Scientist: The target is a DUF5615 domain-containing protein from the Bacteroidota/Chlorobiota group.

Target sequence: MKIVADESVDYEIVTSLRKNDYIVLAIDELMKSADDERVLNFALQENSMLITEDKDFGELVYRLKKAHLGIVLIRLSGLDSKSKSEIVIKSFKENFEIMKNSFSVISPNLTRIKK

Starting minibinder: QSRVIIRMKDFTPEERTLSRAIYKEVQPIFYGGEPPEIDEDDIFIFTDEDEANKFLKLLRKKLKKKQ

Colleague: All the structures and binding effects here are computer predictions, not laboratory measurements.

Scientist: The first round is I43Q. This binder strand residue pairs its backbone with target I113 and rests against target K115. True or false: I43Q strengthens predicted binding.

Colleague: False; predicted binding gets far weaker, and the model cannot place the binder reliably. Isoleucine favors strands and offers a nonpolar surface, so glutamine may undermine the pairing. The starting sequence remains the working design.

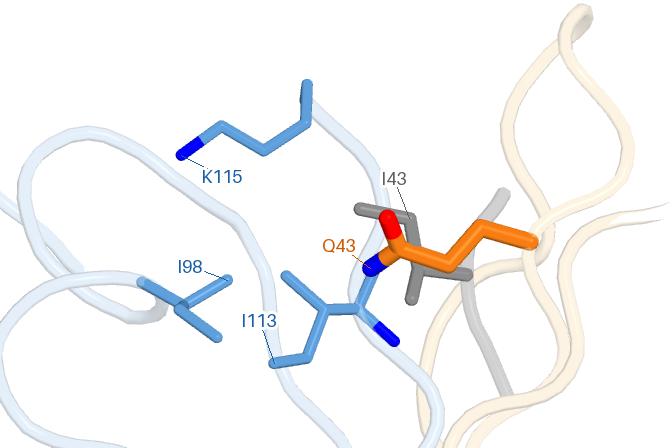
I43Q is overlaid on the earlier pose near target I98, I113 and K115, with the old side chain gray, the new one orange and target residues blue. The close-ups each come from a single predicted structure, whose polar contacts are dashed; the discussion ignores those that don't recur across predictions.

Scientist: Binder loop residue I38 only grazes target R112. Can I38V be regarded as beneficial?

Colleague: Yes, it is predicted to be beneficial, and it enters the working design. Valine grazes R112 too, so the contacts don't explain the gain.

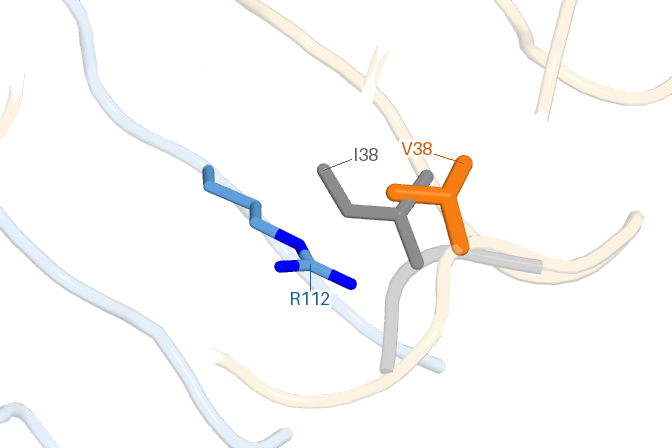
I38V is shown with target R112.

Scientist: Next is R3K/E34D, both in binder loops. R3 lies against target E94 and hydrogen-bonds to its backbone and to target N95, while E34 brushes target E59. Does the pair strengthen the binder's modelled hold?

Colleague: No, modelled binding gets weaker, so both are dropped. Lysine keeps arginine's contacts, while the shorter aspartate has no lasting partner. Both charges are preserved, suggesting that shape or reach matters, but either mutation could be responsible.

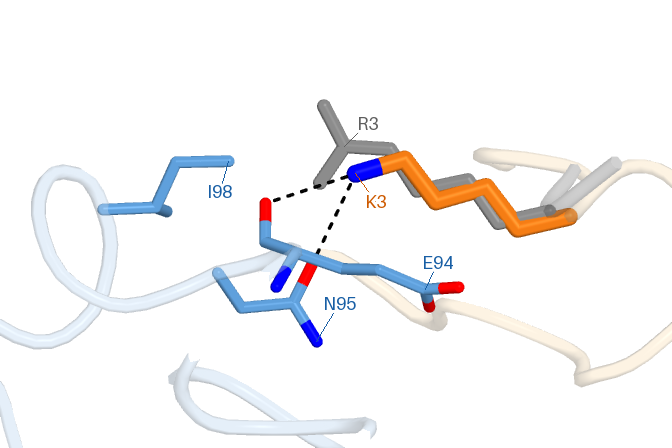
R3K is shown with target E94, N95 and I98.

Scientist: L59, in the binder's second helix, has no consistent contact with the target. Rate L59Q as positive, negative or null for predicted affinity.

Colleague: Negative, most likely, so leucine stays. Glutamine makes no lasting contact either. Leucine may help stabilize the binder's own fold, though that is an inference.

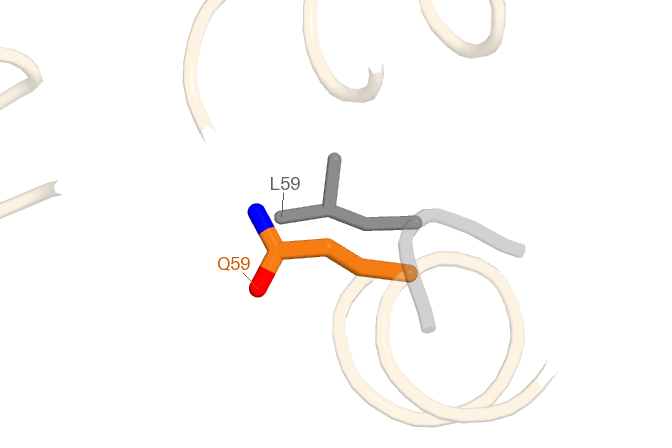
L59Q is shown, with no target residue close enough to draw.

Scientist: Back in the binder loop, V38 lightly touches target R112. True or false: V38D strengthens predicted binding.

Colleague: False; predicted binding is essentially unchanged, and valine stays. Aspartate grazes target K114 instead. Binder P28 and G32 gain contacts with target R75, and binder E34 with target Y62. However, binder E37 loses its backbone hydrogen bonds to R112 and K114, and binder D42 stops leaning on K114. These changes may cancel out.

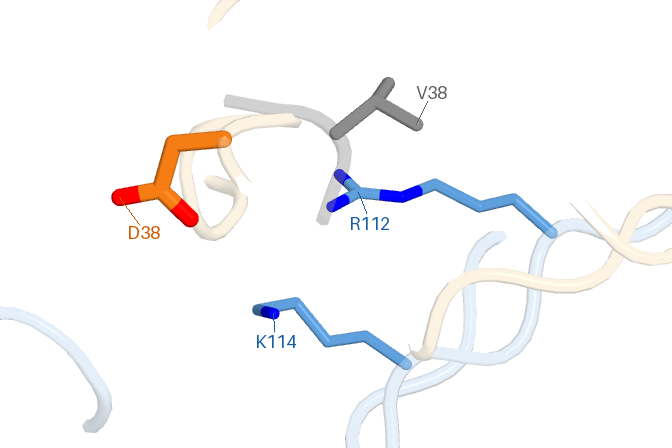
V38D is shown with target R112 and K114.

Scientist: Binder loop residue Y31 rests against target K55. Can Y31F be regarded as beneficial?

Colleague: No, it is predicted to be inconsequential, and tyrosine stays. Without the hydroxyl, the ring settles against target E59, Y62 and F103, apparently exchanging one resting place for a comparable one.

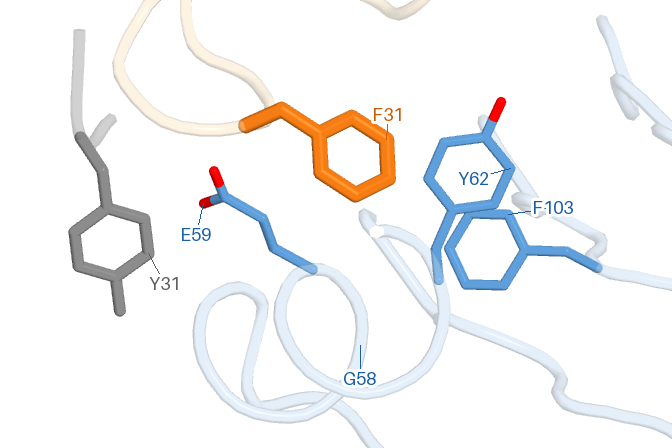
Y31F is shown with target G58, E59, Y62 and F103, the old binder overlaid on the new pose.

Scientist: Now P28S/D42G. Binder loop residue P28 skims target R75. D42, in the binder strand, forms salt bridges with target R112 and K114 and leans on the latter. Does this strengthen the modelled hold?

Colleague: No, modelled binding gets much weaker, with no dependable placement, and both are discarded. Glycine removes the charge facing those basic residues and tends to loosen strands. That is a plausible cause, but P28S could contribute.

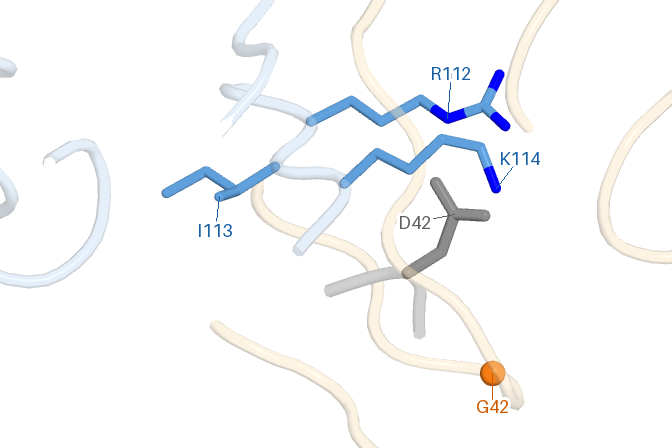
D42G is overlaid on the earlier pose near target R112, I113 and K114.

Scientist: In the binder loops, R3 hydrogen-bonds to target E94 and N95, and Y31 lies against target K55. Rate R3H/Y31Q for predicted affinity.

Colleague: Strongly negative, most likely, so neither is kept. Histidine still touches E94 but lacks the hydrogen bonds, and glutamine hardly reaches K55. Binder I43 also loses its contact with target K115. Losing arginine's reach, the aromatic ring or both could account for it.

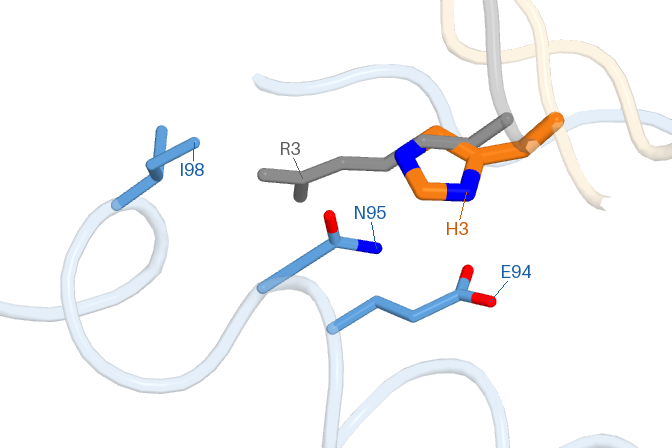
R3H is shown with target E94, N95 and I98.

Scientist: Take binder V38 again, with its light touch on target R112. True or false: V38A strengthens predicted binding.

Colleague: False; predicted binding gets far weaker, so valine stays. The binder shifts, and alanine's backbone hydrogen-bonds to target K114. Binder P36 and E37 lose their backbone bonds to R112, and E37 its bond to K114. Since aspartate is tolerated and isoleucine trails valine, this loop may need a medium-sized side chain more than a hydrophobic one.

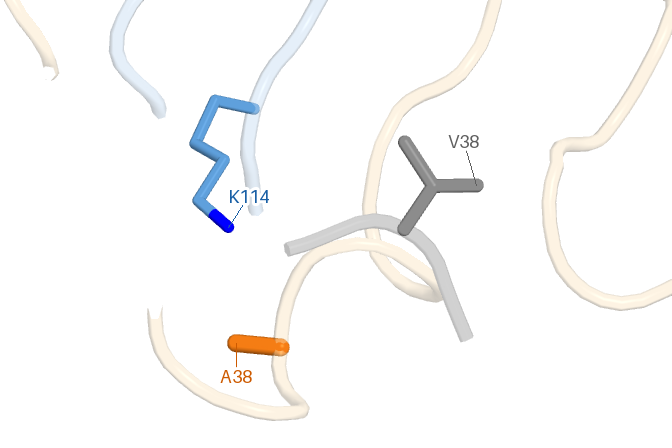
V38A is shown with target K114, the old binder overlaid on the new pose.

Scientist: Binder R3 bonds to target E94 and N95, while E51, in the binder's second helix, sits against target N109. Can R3F/E51D be regarded as beneficial?

Colleague: No, it is predicted to be highly detrimental, leaving no trustworthy pose, and both are dropped. Phenylalanine's side chain cannot supply arginine's hydrogen bonds, and aspartate is shorter and less suited to helices than glutamate. Their effects can't be separated here.

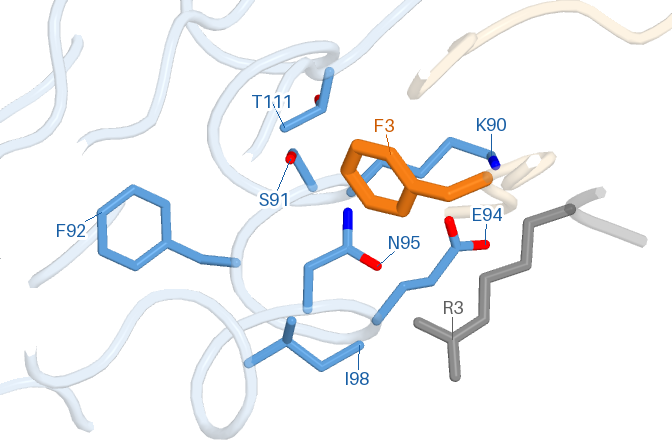
R3F is overlaid on the earlier pose near target K90, S91, F92, E94, N95, I98 and T111.

Scientist: Next is I45K/E51I. Binder strand residue I45 nestles against target N95 and pairs its backbone with target T111, and binder E51 meets target N109. Does this strengthen the modelled hold?

Colleague: No, modelled binding gets far weaker, and the binder's position becomes uncertain. Neither is kept. Lysine may fit poorly in a nonpolar slot beside an already positive target strand, but isoleucine at 51 could also hurt.

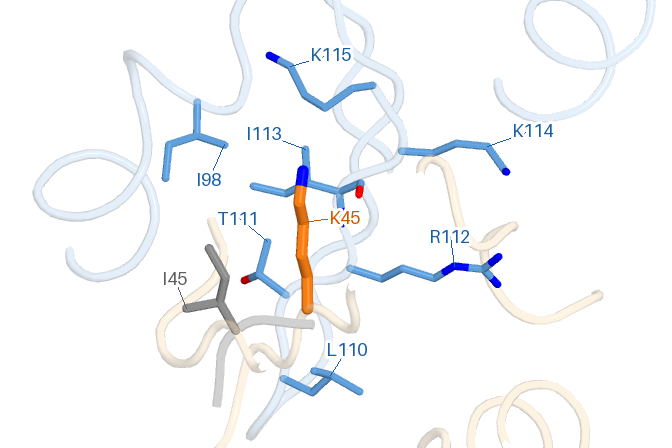
I45K is overlaid on the earlier pose near target I98, L110, T111, R112, I113, K114 and K115.

Scientist: F46, in the binder strand, lies against target L110. Rate F46V for predicted affinity.

Colleague: Strongly negative, most likely, so phenylalanine stays. Valine still touches L110. Binder R3 gains a salt bridge with target E94, and binder T47 reaches target K90 and swaps its packing against target N109 for a hydrogen bond to that residue's backbone. Binder I43 loses target K115. The large ring probably provides nonpolar coverage or internal support that these additions can't replace.

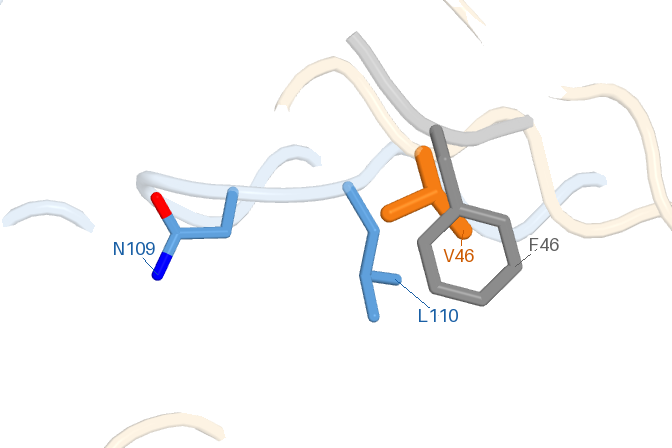
F46V is shown with target N109 and L110.

Scientist: Binder loop residue E37 hydrogen-bonds through its backbone to target R112 and K114. True or false: E37L strengthens predicted binding.

Colleague: False; predicted binding gets weaker, and the mutation is dropped. Leucine keeps both bonds, and binder Y31 gains contact with target G58, so the contacts don't explain the decline. A bulky nonpolar side chain may be poorly accommodated here.

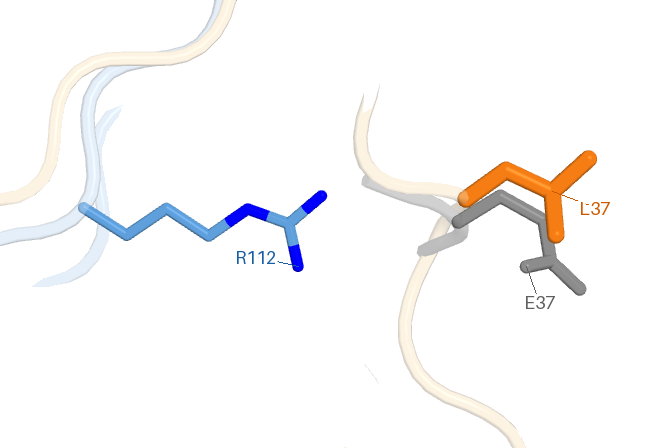
E37L is shown with target R112.

Scientist: P35, in the same binder loop, only brushes target R112. Can P35V be regarded as beneficial?

Colleague: Yes, it is predicted to be beneficial, and it joins I38V in the working design. Valine likewise brushes R112, but binder I29 now meets target K55, and binder F30 meets target F103 and V105. Removing proline's constraint may let the loop settle onto that nonpolar patch.

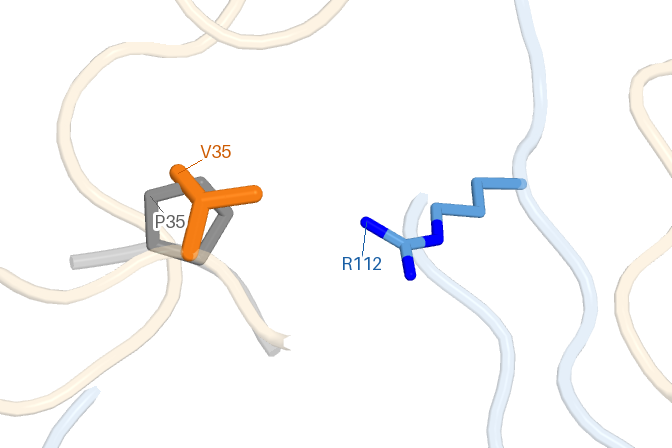
P35V is shown with target R112.

Scientist: Binder helix residue E51 rests against target N109. Does E51L strengthen the modelled hold?

Colleague: No, modelled binding gets weaker, so glutamate stays. Leucine preserves the contact, leaving no obvious explanation. Glutamate's length and charge together may suit the site beside this polar target residue.

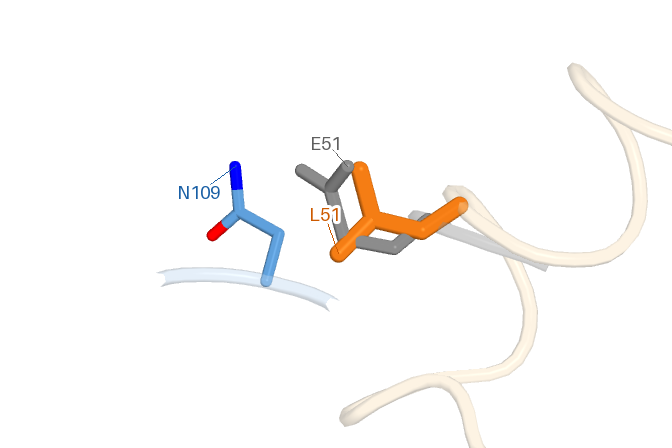
E51L is shown with target N109.

Scientist: Y23, in the binder's first helix, lies across target L110 and R112, and binder E51 touches target N109. Rate Y23S/E51T for predicted affinity.

Colleague: Strongly negative, most likely, and neither is kept. Threonine still touches N109, but serine has no lasting contact. Binder Q27, I29 and F30 also lose their packing against target R75, K55 and F103, respectively. The ring may brace this region, although E51T could share the blame.

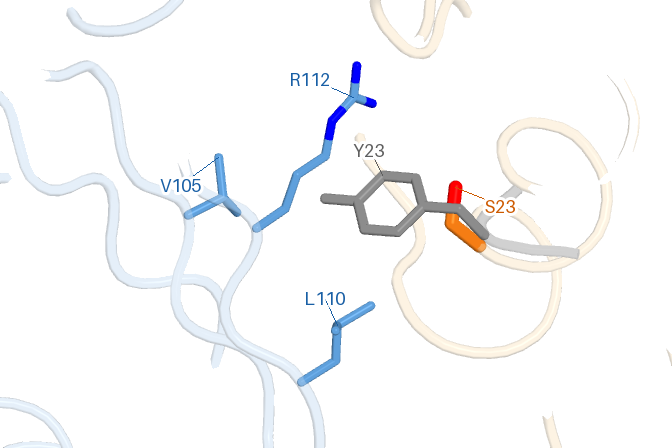
Y23S is shown with target V105, L110 and R112.

Scientist: Now P28G/E37P, in the binder loop. P28 has no consistent target contact at this point, while E37's backbone bonds to target R112 and K114. True or false: the pair strengthens predicted binding.

Colleague: True, predicted binding improves, and both enter the working design. Proline keeps the R112 bond but not the K114 bond. The backbones of binder G28 and Q27 now hydrogen-bond to target R75, replacing Q27's packing there. Binder I29 moves from target K55 to R75, binder E34 meets K55, and binder F30 leaves target F103. Glycine may let the loop turn toward R75 while proline stiffens it near R112, but neither can be credited alone.

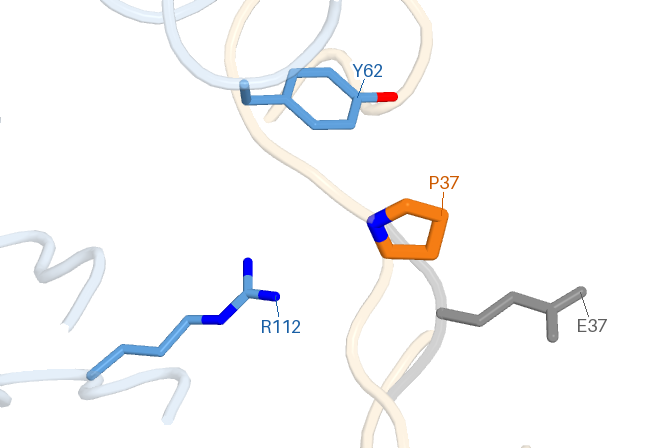
E37P is shown with target Y62 and R112.

Scientist: Which design is best overall?

Colleague: The one carrying P28G/P35V/E37P/I38V. Its predicted binding is far better than the starting design's, and its interface is modelled with confidence.

Final sequence: QSRVIIRMKDFTPEERTLSRAIYKEVQGIFYGGEVPPVDEDDIFIFTDEDEANKFLKLLRKKLKKKQ

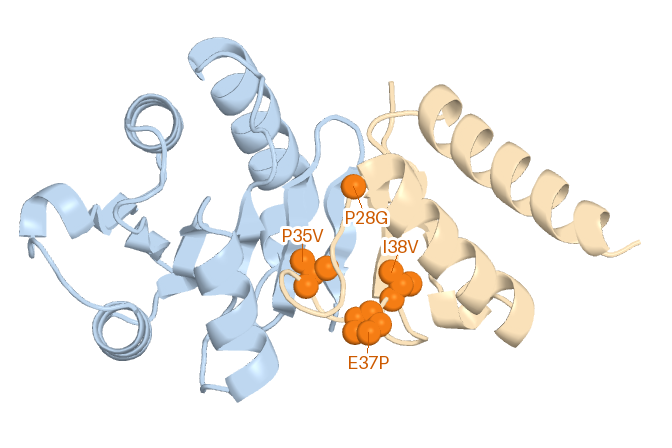
The whole final complex shows the target in pale blue, the binder in pale orange and the side chains changed from the start as orange spheres.

Scientist: What does this target want from a binder?

Colleague: The predictions favor a binder strand paired along target T111 and I113, with backbone bonds extending to N109 and K115. Binder positions 43 and 45 suit branched nonpolar side chains. Aromatic rings at binder 23, 44 and 46 cover target L110 and R112, and acidic residues at 39, 41 and 42 meet target K114, with 42 also bridging to R112. Binder R3 and E51 appear worth keeping beside target E94/N95 and N109, respectively.

The predicted gains all come from the binder's long loop. The favored version has valines at 35 and 38 and combines G28 with P37. It offers backbone bonds to target R75 and R112, a salt bridge from E34 to R75, and nonpolar contact with target F103.

The clearest things to avoid, according to the predictions, are glutamine at binder 43 or 59, alanine at 38, valine at 46, and leucine at 37 or 51. Replacing binder R3, Y23, D42 or I45 also looks risky, though that evidence comes only from paired mutations.